The target was a dinitrogenase iron-molybdenum cofactor biosynthesis protein from Bacillota.

Target sequence: MKIAVNYDNGNIFQHFGSTKQFKLYEVENQKVVSTRLLDANPQGHATLAVQLIDEKVNVVICGTLGMRMLNLLEEGGIEVCGNVEGSCDQAVEAYLEGNLQYSKEAHACSCSH

Starting nanobody (VHH), numbered sequentially along the chain: QVQLVESGGGLVQAGGSLRLSCAASGRTSFILSMGWFRQAPGKERDIVAAITSNGNKIYYADSVKGRFTISRDNAKNTVYLQMNSLKPEDTAVYYCNAKGVHLDSVEIYDSWGQGTQVTVSS

Predicted complex (target, then binder):
């Protein structure tokens, strides 16, 4: 299983569409066995969903995201754990223990972006 | 920008089996999911089965659960529909579908194949 987290210096980056890095966690038997940093596509936005799908990501842990991003990730078969703050590593451990507090809801975008 | 080519249709006796294939070409890196739809004469096109590009989620229509199996070969950008225990009511044109994303507009769009005829005789 592969978990991605929108990454900023150890913490979850809050604005999905402008993410600069992801931290990828390889999980076996409910344990993290390796991690790596993945540079996000500099174009951002929809290219990030495609990038995570190509990386065979199963779950993304993130902060806020728009409805269009949520729809792309879910159509591509990625479980979305949104509205999470704090440490990337702690969020992944909480997810694996079944203790992560998160939302599957997106915030409506008020602009044409 | 995605071309879909179906194969494997034909005539089969009730209770028989067929395997449909759909090969995707073109801008396949923007495909989010693929699936099969069918249309009998005078009927609307209905979903049969779908699978996400990462393989994590699979959908079947109730009428085919336990009889049909969708699978994907990622290396070949190909999806398959194994159809077992075929019934006369499965007679239809079967269409391959792919849902892709337009990066500029961030809109999901459908691409369709030409269709392959499946006829199940009683």
């Amino acid at each position: 299983m592969k978990i991605a987290v929108n990454y900023d210096n150890g913490n979850i980056f809050q604005h999905f569409g402008s993410t600069k890095q992801f931290k990828l966690y390889e999980v076996e038997n409910q344990k993290v066995v390796s991690t790596r940093l993945l540079d996000a596509n500099p174009q951002g936005h929809a290219t990030l969903a495609v990038q995570l799908i190509d990386e065979k990501v199963n779950v993304v842990i993130c902060g806020t995201l728009g409805m269009r991003m949520l729809n792309l990730l879910e159509e591509g078969g990625i479980e979305v754990c949104g509205n999470v703050e704090g440490s990337c590593d702690q969020a992944v451990e909480a997810y694996l223990e079944g203790n992560l507090q998160y939302s599957k809801e997106a915030h409506a975008c008020s602009c044409s972006h | 920008q995605v071309q879909l080519v179906e194969s494997g249709g034909g005539l089969v006796q009730a209770g028989g089996s067929l395997r449909l294939s759909c090969a995707a070409s073109g801008r396949t890196s923007f495909i989010l999911s693929m699936g099969w739809f069918r249309q009998a004469p005078g009927k609307e096109r209905d979903i049969v089965a779908a699978i996400t590009s990462n393989g994590n989620k699979i959908y079947y229509a109730d009428s085919v659960k336990g009889r049909f199996t969708i699978s994907r070969d990622n290396a070949k950008n190909t999806v398959y529909l194994q159809m077992n225990s075929l019934k006369p009511e499965d007679t239809a044109v079967y269409y391959c579908n792919a849902k892709g994303v337009h990066l500029d507009s961030v809109e999901i769009y459908d691409s369709w194949g030409q269709g392959t005829q499946v006829t199940v005789s009683s």

All structures and binding effects were model predictions, and experiments might show otherwise.

## Candidate 1: p.Asn56Thr

Predicted binding after p.Asn56Thr in CDR2 was about the same. Asparagine had hydrogen-bonded to target Asn58 and the backbone of target Gly77. Threonine kept only the backbone bond, suggesting that the other was dispensable. The starting design remained the incumbent.

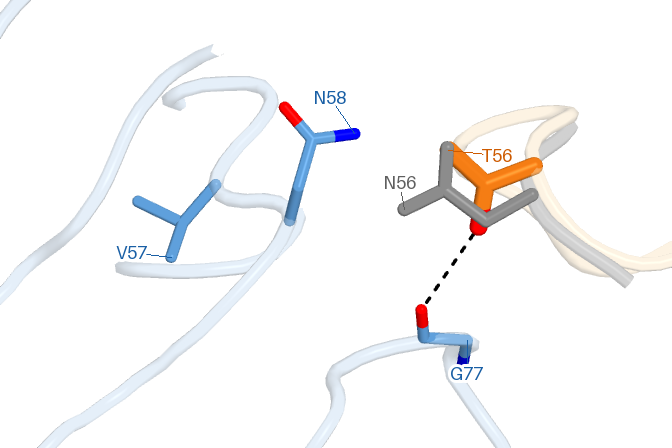
The p.Asn56Thr site, with the old side chain in gray, the new in orange, and target Val57, Asn58 and Gly77 in blue. Each close-up shows one of several predicted models, with close polar atoms joined by dashes; the text goes by what most predictions agree on, which may be fewer bonds.

## Candidate 2: p.Leu103Trp and p.Ile108His

Modeled together in CDR3, p.Leu103Trp and p.Ile108His appeared to leave binding essentially unaffected. Binder residue 103 exchanged target Ala46 and Thr47 for Gln43. Binder residue 108 lost target Leu72 but gained a hydrogen bond to target Glu75, while binder Ser33 lost its own. Gains and losses may have balanced, and neither mutation was kept.

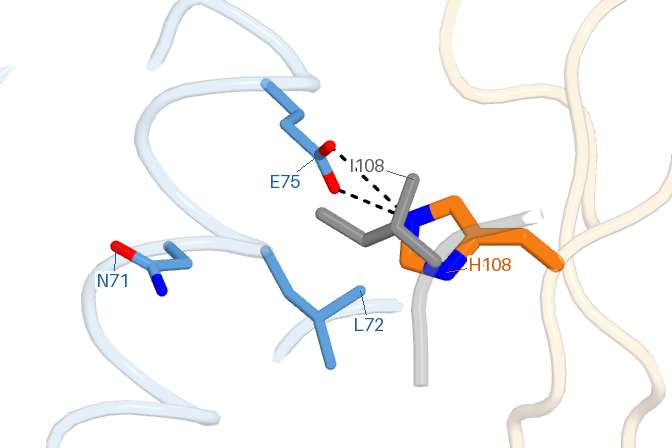
The p.Ile108His site with target Asn71, Leu72 and Glu75.

## Candidate 3: p.Asn56Trp

Introducing p.Asn56Trp raised the binder's predicted affinity. Hydrogen bonds to target Asn58 and Gly77 gave way to packing against Asn58, suggesting that a broad aromatic face suited this loop better than a small polar group. Elsewhere, binder Phe30 reached target Ile53, and binder Val101 and Ser105 engaged target Ala46. This candidate became the incumbent.

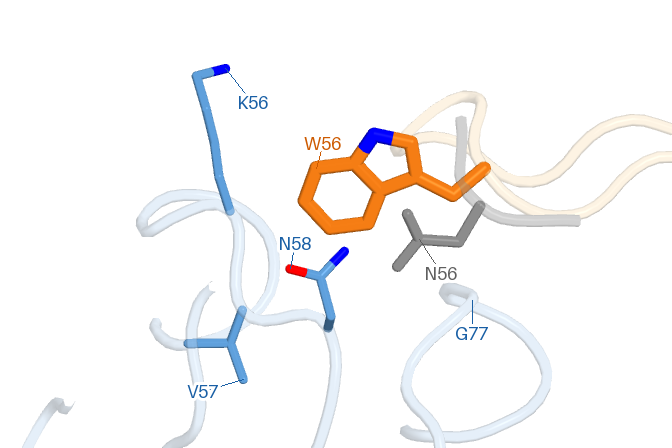
The p.Asn56Trp site with target Lys56, Val57, Asn58 and Gly77.

## Candidate 4: p.Asp104Glu and p.Glu107Asn

The CDR3 pair p.Asp104Glu and p.Glu107Asn probably impaired binding, according to the prediction. Binder Asp104 had only grazed target His45, and glutamate found no lasting partner. Binder Glu107 had formed a salt bridge with target Arg68, which neutral asparagine scarcely reached. Losing that charge pair was a plausible cause, although the mutations were not separated. Both were discarded.

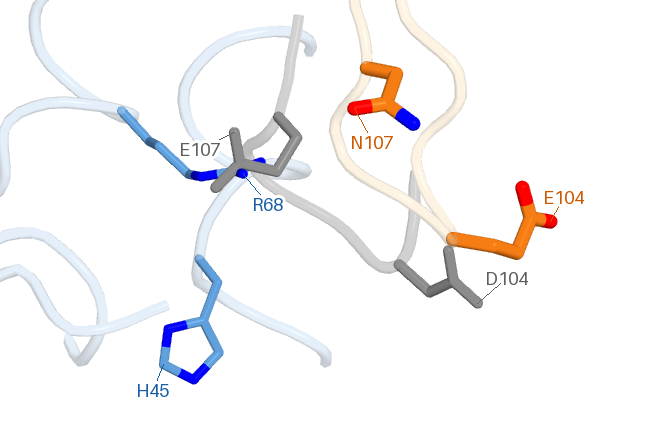
The p.Asp104Glu and p.Glu107Asn sites with target His45 and Arg68.

## Candidate 5: p.Gly100Ala

Computed binding after p.Gly100Ala was essentially unchanged. Neither residue at this CDR3 position made sustained contact with the target. Although contacts shifted elsewhere, the added methyl group seemed to be tolerated without benefit, and the incumbent stood.

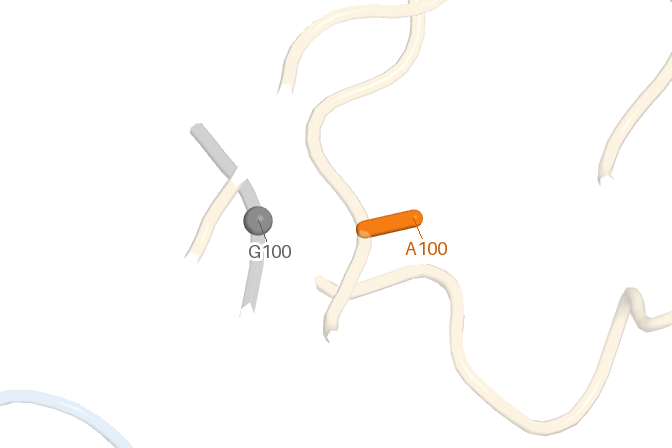
The p.Gly100Ala site, with no target residue near enough to draw.

## Candidate 6: p.Leu103Pro

The mutation modeled here, p.Leu103Pro, appeared to have little effect on binding. In the incumbent, this CDR3 leucine rested against target Val50, whereas proline only brushed target Thr47 and Val50. The binder shifted, and new contacts, including binder Leu32 with target Ile53, may have compensated. Leucine was retained.

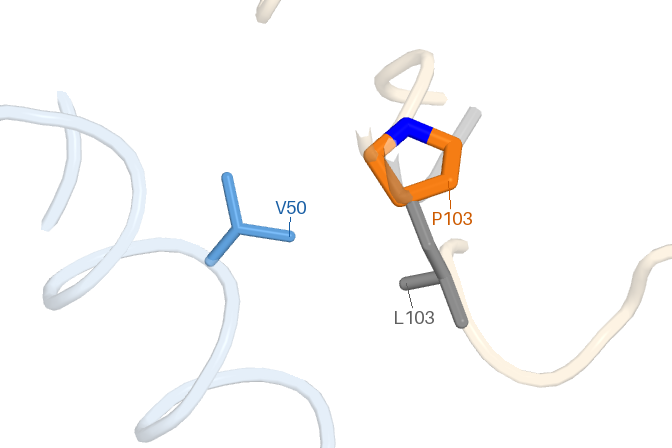
The p.Leu103Pro site with target Val50, the old binder superimposed on the new pose.

## Candidate 7: p.Glu107Asp

Introducing p.Glu107Asp into CDR3 lowered predicted affinity. Aspartate preserved the salt bridge to target Arg68 but, being a methylene shorter, no longer lay against that residue. Binder Val101 and Ser105 also lost target Ala46. Reach therefore seemed to matter alongside charge, and glutamate stayed.

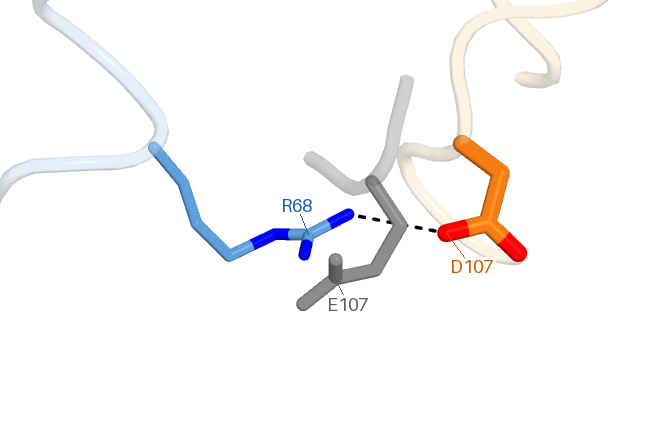
The p.Glu107Asp site with target Arg68.

## Candidate 8: p.Phe30His and p.Asn54Phe

Together, p.Phe30His and p.Asn54Phe were predicted to impair binding severely. In CDR1, Phe30 had contacted target Val50 and Ile53, while Asn54 in CDR2 had hydrogen-bonded to the backbone of target Gly76 and Gly77. A phenylalanine side chain cannot form such bonds, but the candidate could not be placed reliably, and neither mutation could be blamed alone. Both were dropped.

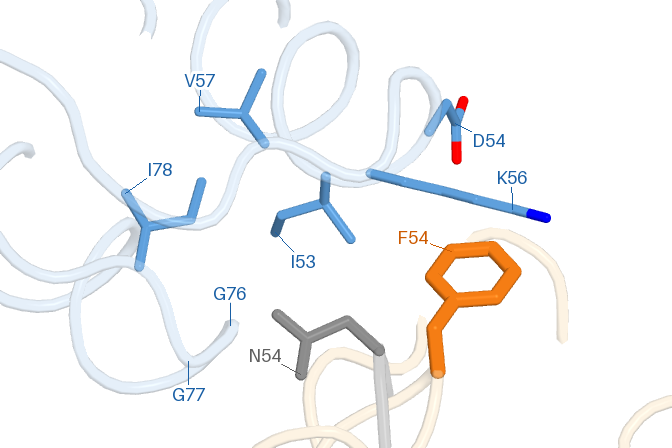
The p.Asn54Phe site with target residues including Val57, Gly76 and Gly77.

## Candidate 9: p.Leu32Asn

Predicted binding after p.Leu32Asn was far weaker. This CDR1 leucine had nestled against target Leu72, Glu75 and Gly76 at the end of a helix. No dependable complex emerged with asparagine, whose polar amide was presumably a poor substitute on that surface. The incumbent was kept.

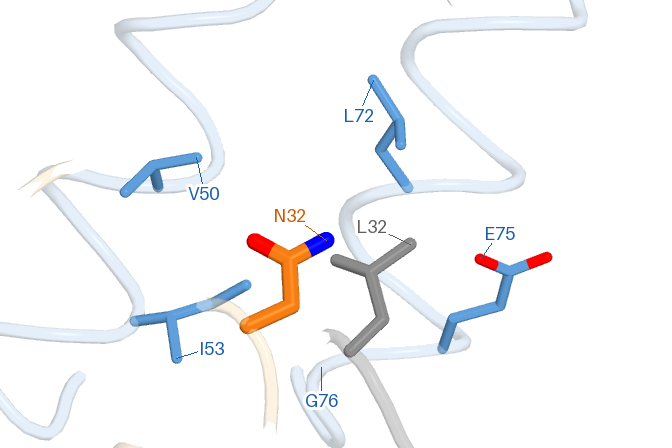
The p.Leu32Asn site with target Val50, Ile53, Leu72, Glu75 and Gly76.

## Candidate 10: p.Lys57Arg

When modeled, p.Lys57Arg in CDR2 appeared to impair binding. Both side chains lay against target Gly77, but arginine also brought its positive charge near target Lys104. Repulsion was a likely explanation, and the binder kept its lysine.

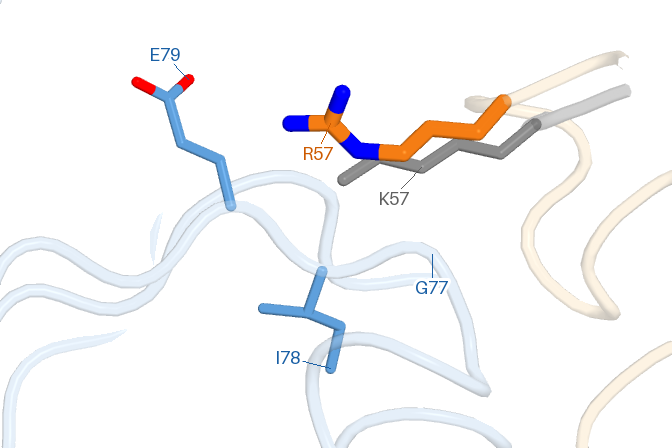
The p.Lys57Arg site with target Gly77, Ile78 and Glu79.

## Candidate 11: p.Phe30Arg

Introducing p.Phe30Arg into CDR1 reduced computed affinity. Nonpolar contacts with target Val50 and Ile53 were replaced by a salt bridge to target Asp54. Binder Ser33, Asn54 and Lys57 also lost interactions with target Glu75, Gly76 and Gly77, respectively. The new charge pair apparently did not offset the wider rearrangement, and the mutation was rejected.

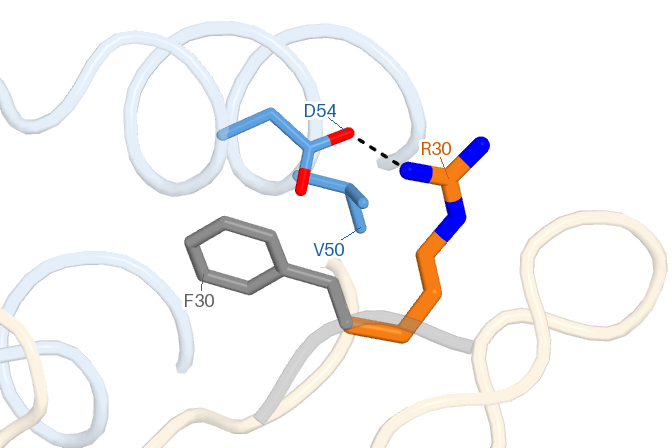
The p.Phe30Arg site with target Val50 and Asp54, the old binder superimposed on the new pose.

## Candidate 12: p.Val106Ala

In the model, p.Val106Ala probably improved binding. This CDR3 valine had touched target His45, Arg68 and Leu72, whereas alanine touched only Arg68. Binder Ser53 and Ser105 gained backbone hydrogen bonds with target Lys56 and Arg68, respectively, and binder Leu103 replaced Val101 against target Ala46. The smaller side chain may have let the loops settle more favorably. This candidate, also carrying Trp56, became the incumbent.

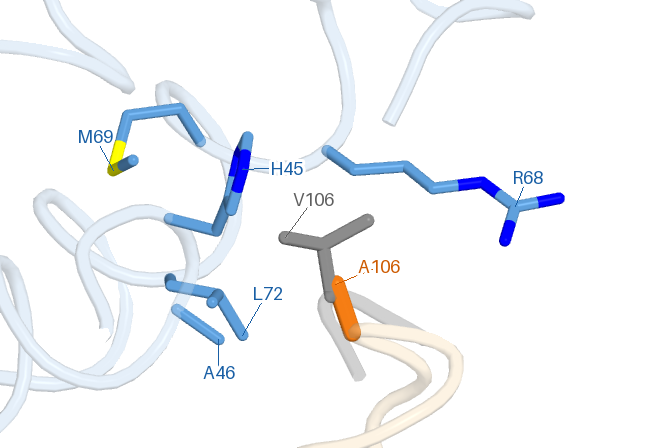
The p.Val106Ala site with target His45, Ala46, Arg68, Met69 and Leu72.

## Candidate 13: p.Val101Leu

Binding after p.Val101Leu in CDR3 was predicted to be much weaker. Leucine kept valine's contact with target Leu72 and added target Ala46 and Val50. However, binder Leu32, Ser53 and Leu103 lost their interactions with target Leu72, Lys56 and Ala46, respectively. The larger side chain may have crowded its neighbors, and valine was retained.

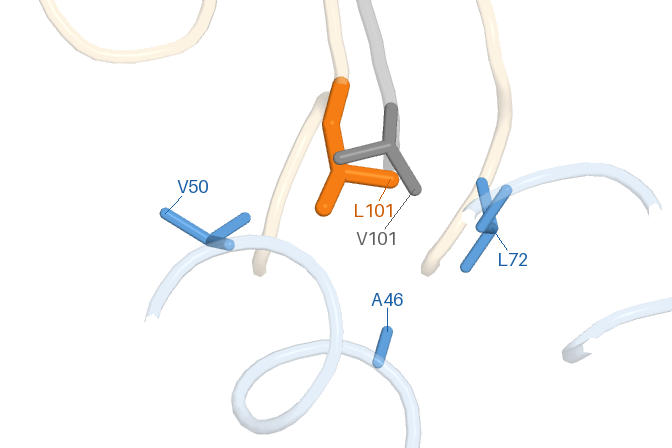
The p.Val101Leu site with target Ala46, Val50 and Leu72.

## Candidate 14: p.Ser33Trp

The CDR1 mutation modeled here, p.Ser33Trp, appeared to impair binding greatly. Serine had hydrogen-bonded to target Glu75, and tryptophan yielded no credible bound arrangement. Because other candidates had lost that bond without a predicted penalty, the bulky indole was the likelier cause. The incumbent stood.

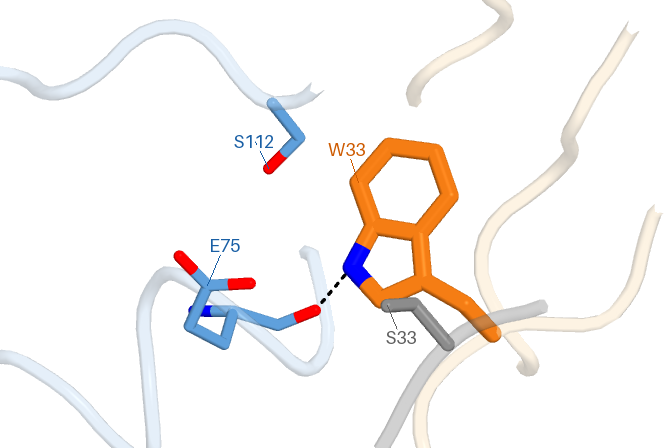
The p.Ser33Trp site with target Glu75 and Ser112.

## Candidate 15: p.Leu32Asn

Introducing p.Leu32Asn, now into the binder carrying Ala106, sharply lowered predicted affinity. Leucine had contacted target Leu72 and Glu75, and its replacement again left the binder's position uncertain. The repetition supported a need for nonpolar packing here, and leucine stayed.

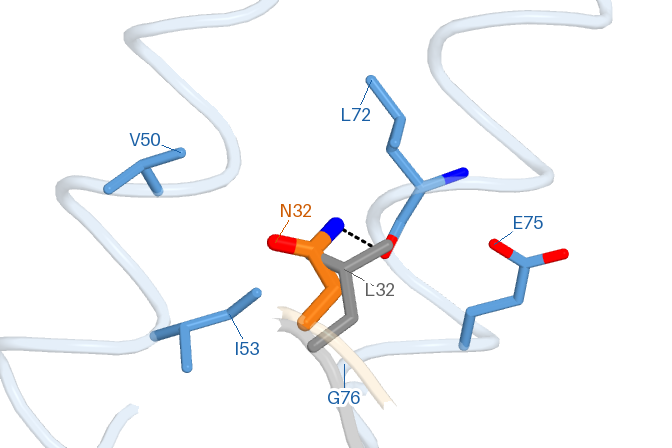
The p.Leu32Asn site beside target Val50, Ile53, Leu72, Glu75 and Gly76.

## Candidate 16: p.Phe30Asp and p.His102Tyr

Combined, p.Phe30Asp in CDR1 and p.His102Tyr in CDR3 probably improved binding, as computed. Binder residue 30 gave up target Val50 without finding a stable partner, and binder residue 102 had none before or after. The contacts did not explain the gain, nor could either mutation be credited alone. Both entered the incumbent.

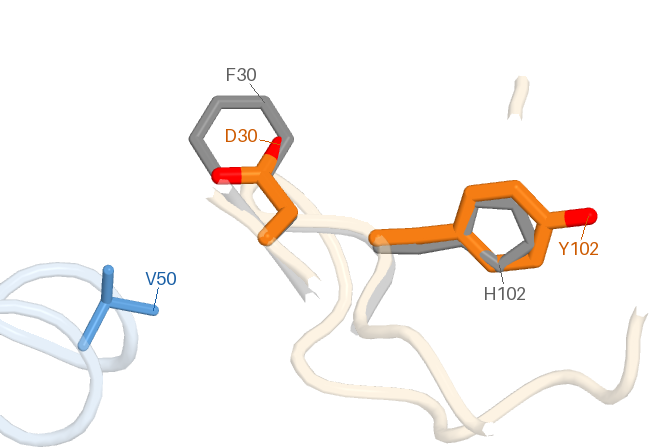
The p.Phe30Asp and p.His102Tyr sites with target Val50.

## Candidate 17: p.Ser29Ile

Expected binding after p.Ser29Ile was far weaker. This CDR1 serine had only skimmed target Val50 and Asp54, yet isoleucine gave no reliable complex. Such light contacts did not account for the loss, although a branched, nonpolar residue might have disturbed the loop. Serine was kept.

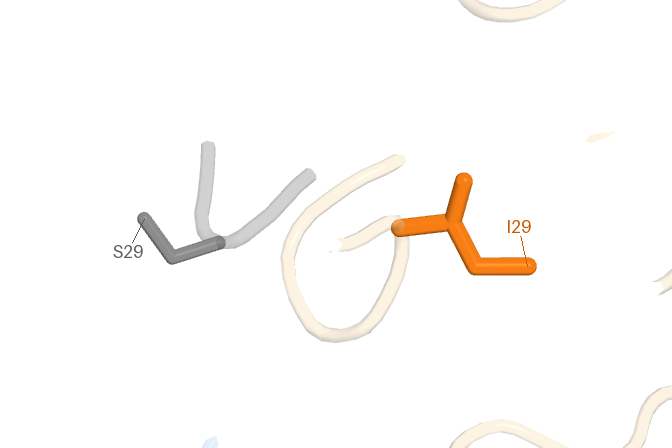
The p.Ser29Ile variant superimposed on the earlier pose, with no target residue near enough to draw.

## Candidate 18: p.Ser53Asp and p.Leu103Phe

Modeled jointly, p.Ser53Asp in CDR2 and p.Leu103Phe in CDR3 appeared to weaken binding severely. Binder residue 53 lost its backbone hydrogen bond with target Lys56, and binder residue 103 moved from target Ala46 and Thr47 to Val50. Binder Leu32 and Val101 both lost target Leu72. Disruption of that hydrophobic cluster may have mattered, but neither mutation was isolated, and neither was adopted.

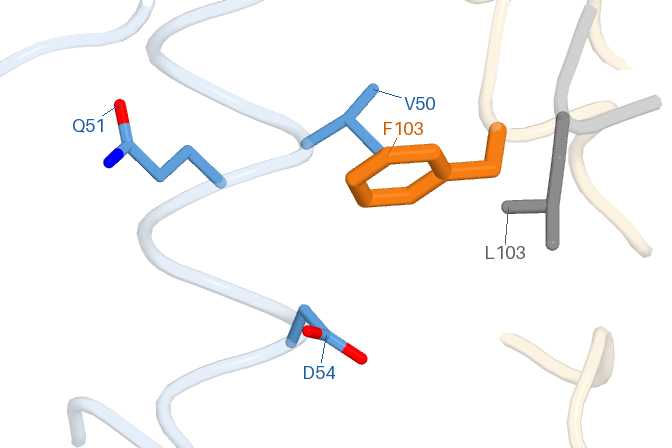
The p.Leu103Phe site with target Val50, Gln51 and Asp54, the old binder superimposed on the new pose.

## Final design

The best design was candidate 16, carrying p.Phe30Asp, p.Asn56Trp, p.His102Tyr and p.Val106Ala. It was predicted to bind far better than the starting nanobody, with a confidently modeled interface.

Final sequence: QVQLVESGGGLVQAGGSLRLSCAASGRTSDILSMGWFRQAPGKERDIVAAITSNGWKIYYADSVKGRFTISRDNAKNTVYLQMNSLKPEDTAVYYCNAKGVYLDSAEIYDSWGQGTQVTVSS

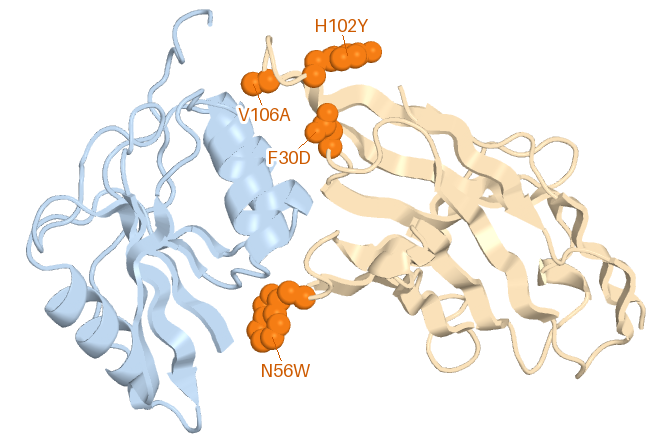
The final complex, with the target in pale blue, the binder in pale orange and the mutated side chains as orange spheres.

## What the predictions favored

The predictions favored aliphatic packing around target Leu72 by binder Leu32, Val101 and Ile108, with a small, polar binder Ser33 beside target Glu75. Target Arg68 was best served by glutamate at binder position 107 and alanine at 106. In CDR2, Asn54 hydrogen-bonded to the target backbone around Gly77, and aromatic Trp56 was preferred against target Asn58. Binder Asp30 and Tyr102 were supported only as a pair, while position 103 tolerated some change.

The predictions argued against a polar residue at binder position 32, extra bulk at 29, 33 or 101, a shorter acid at 107, and arginine at 30 or 57.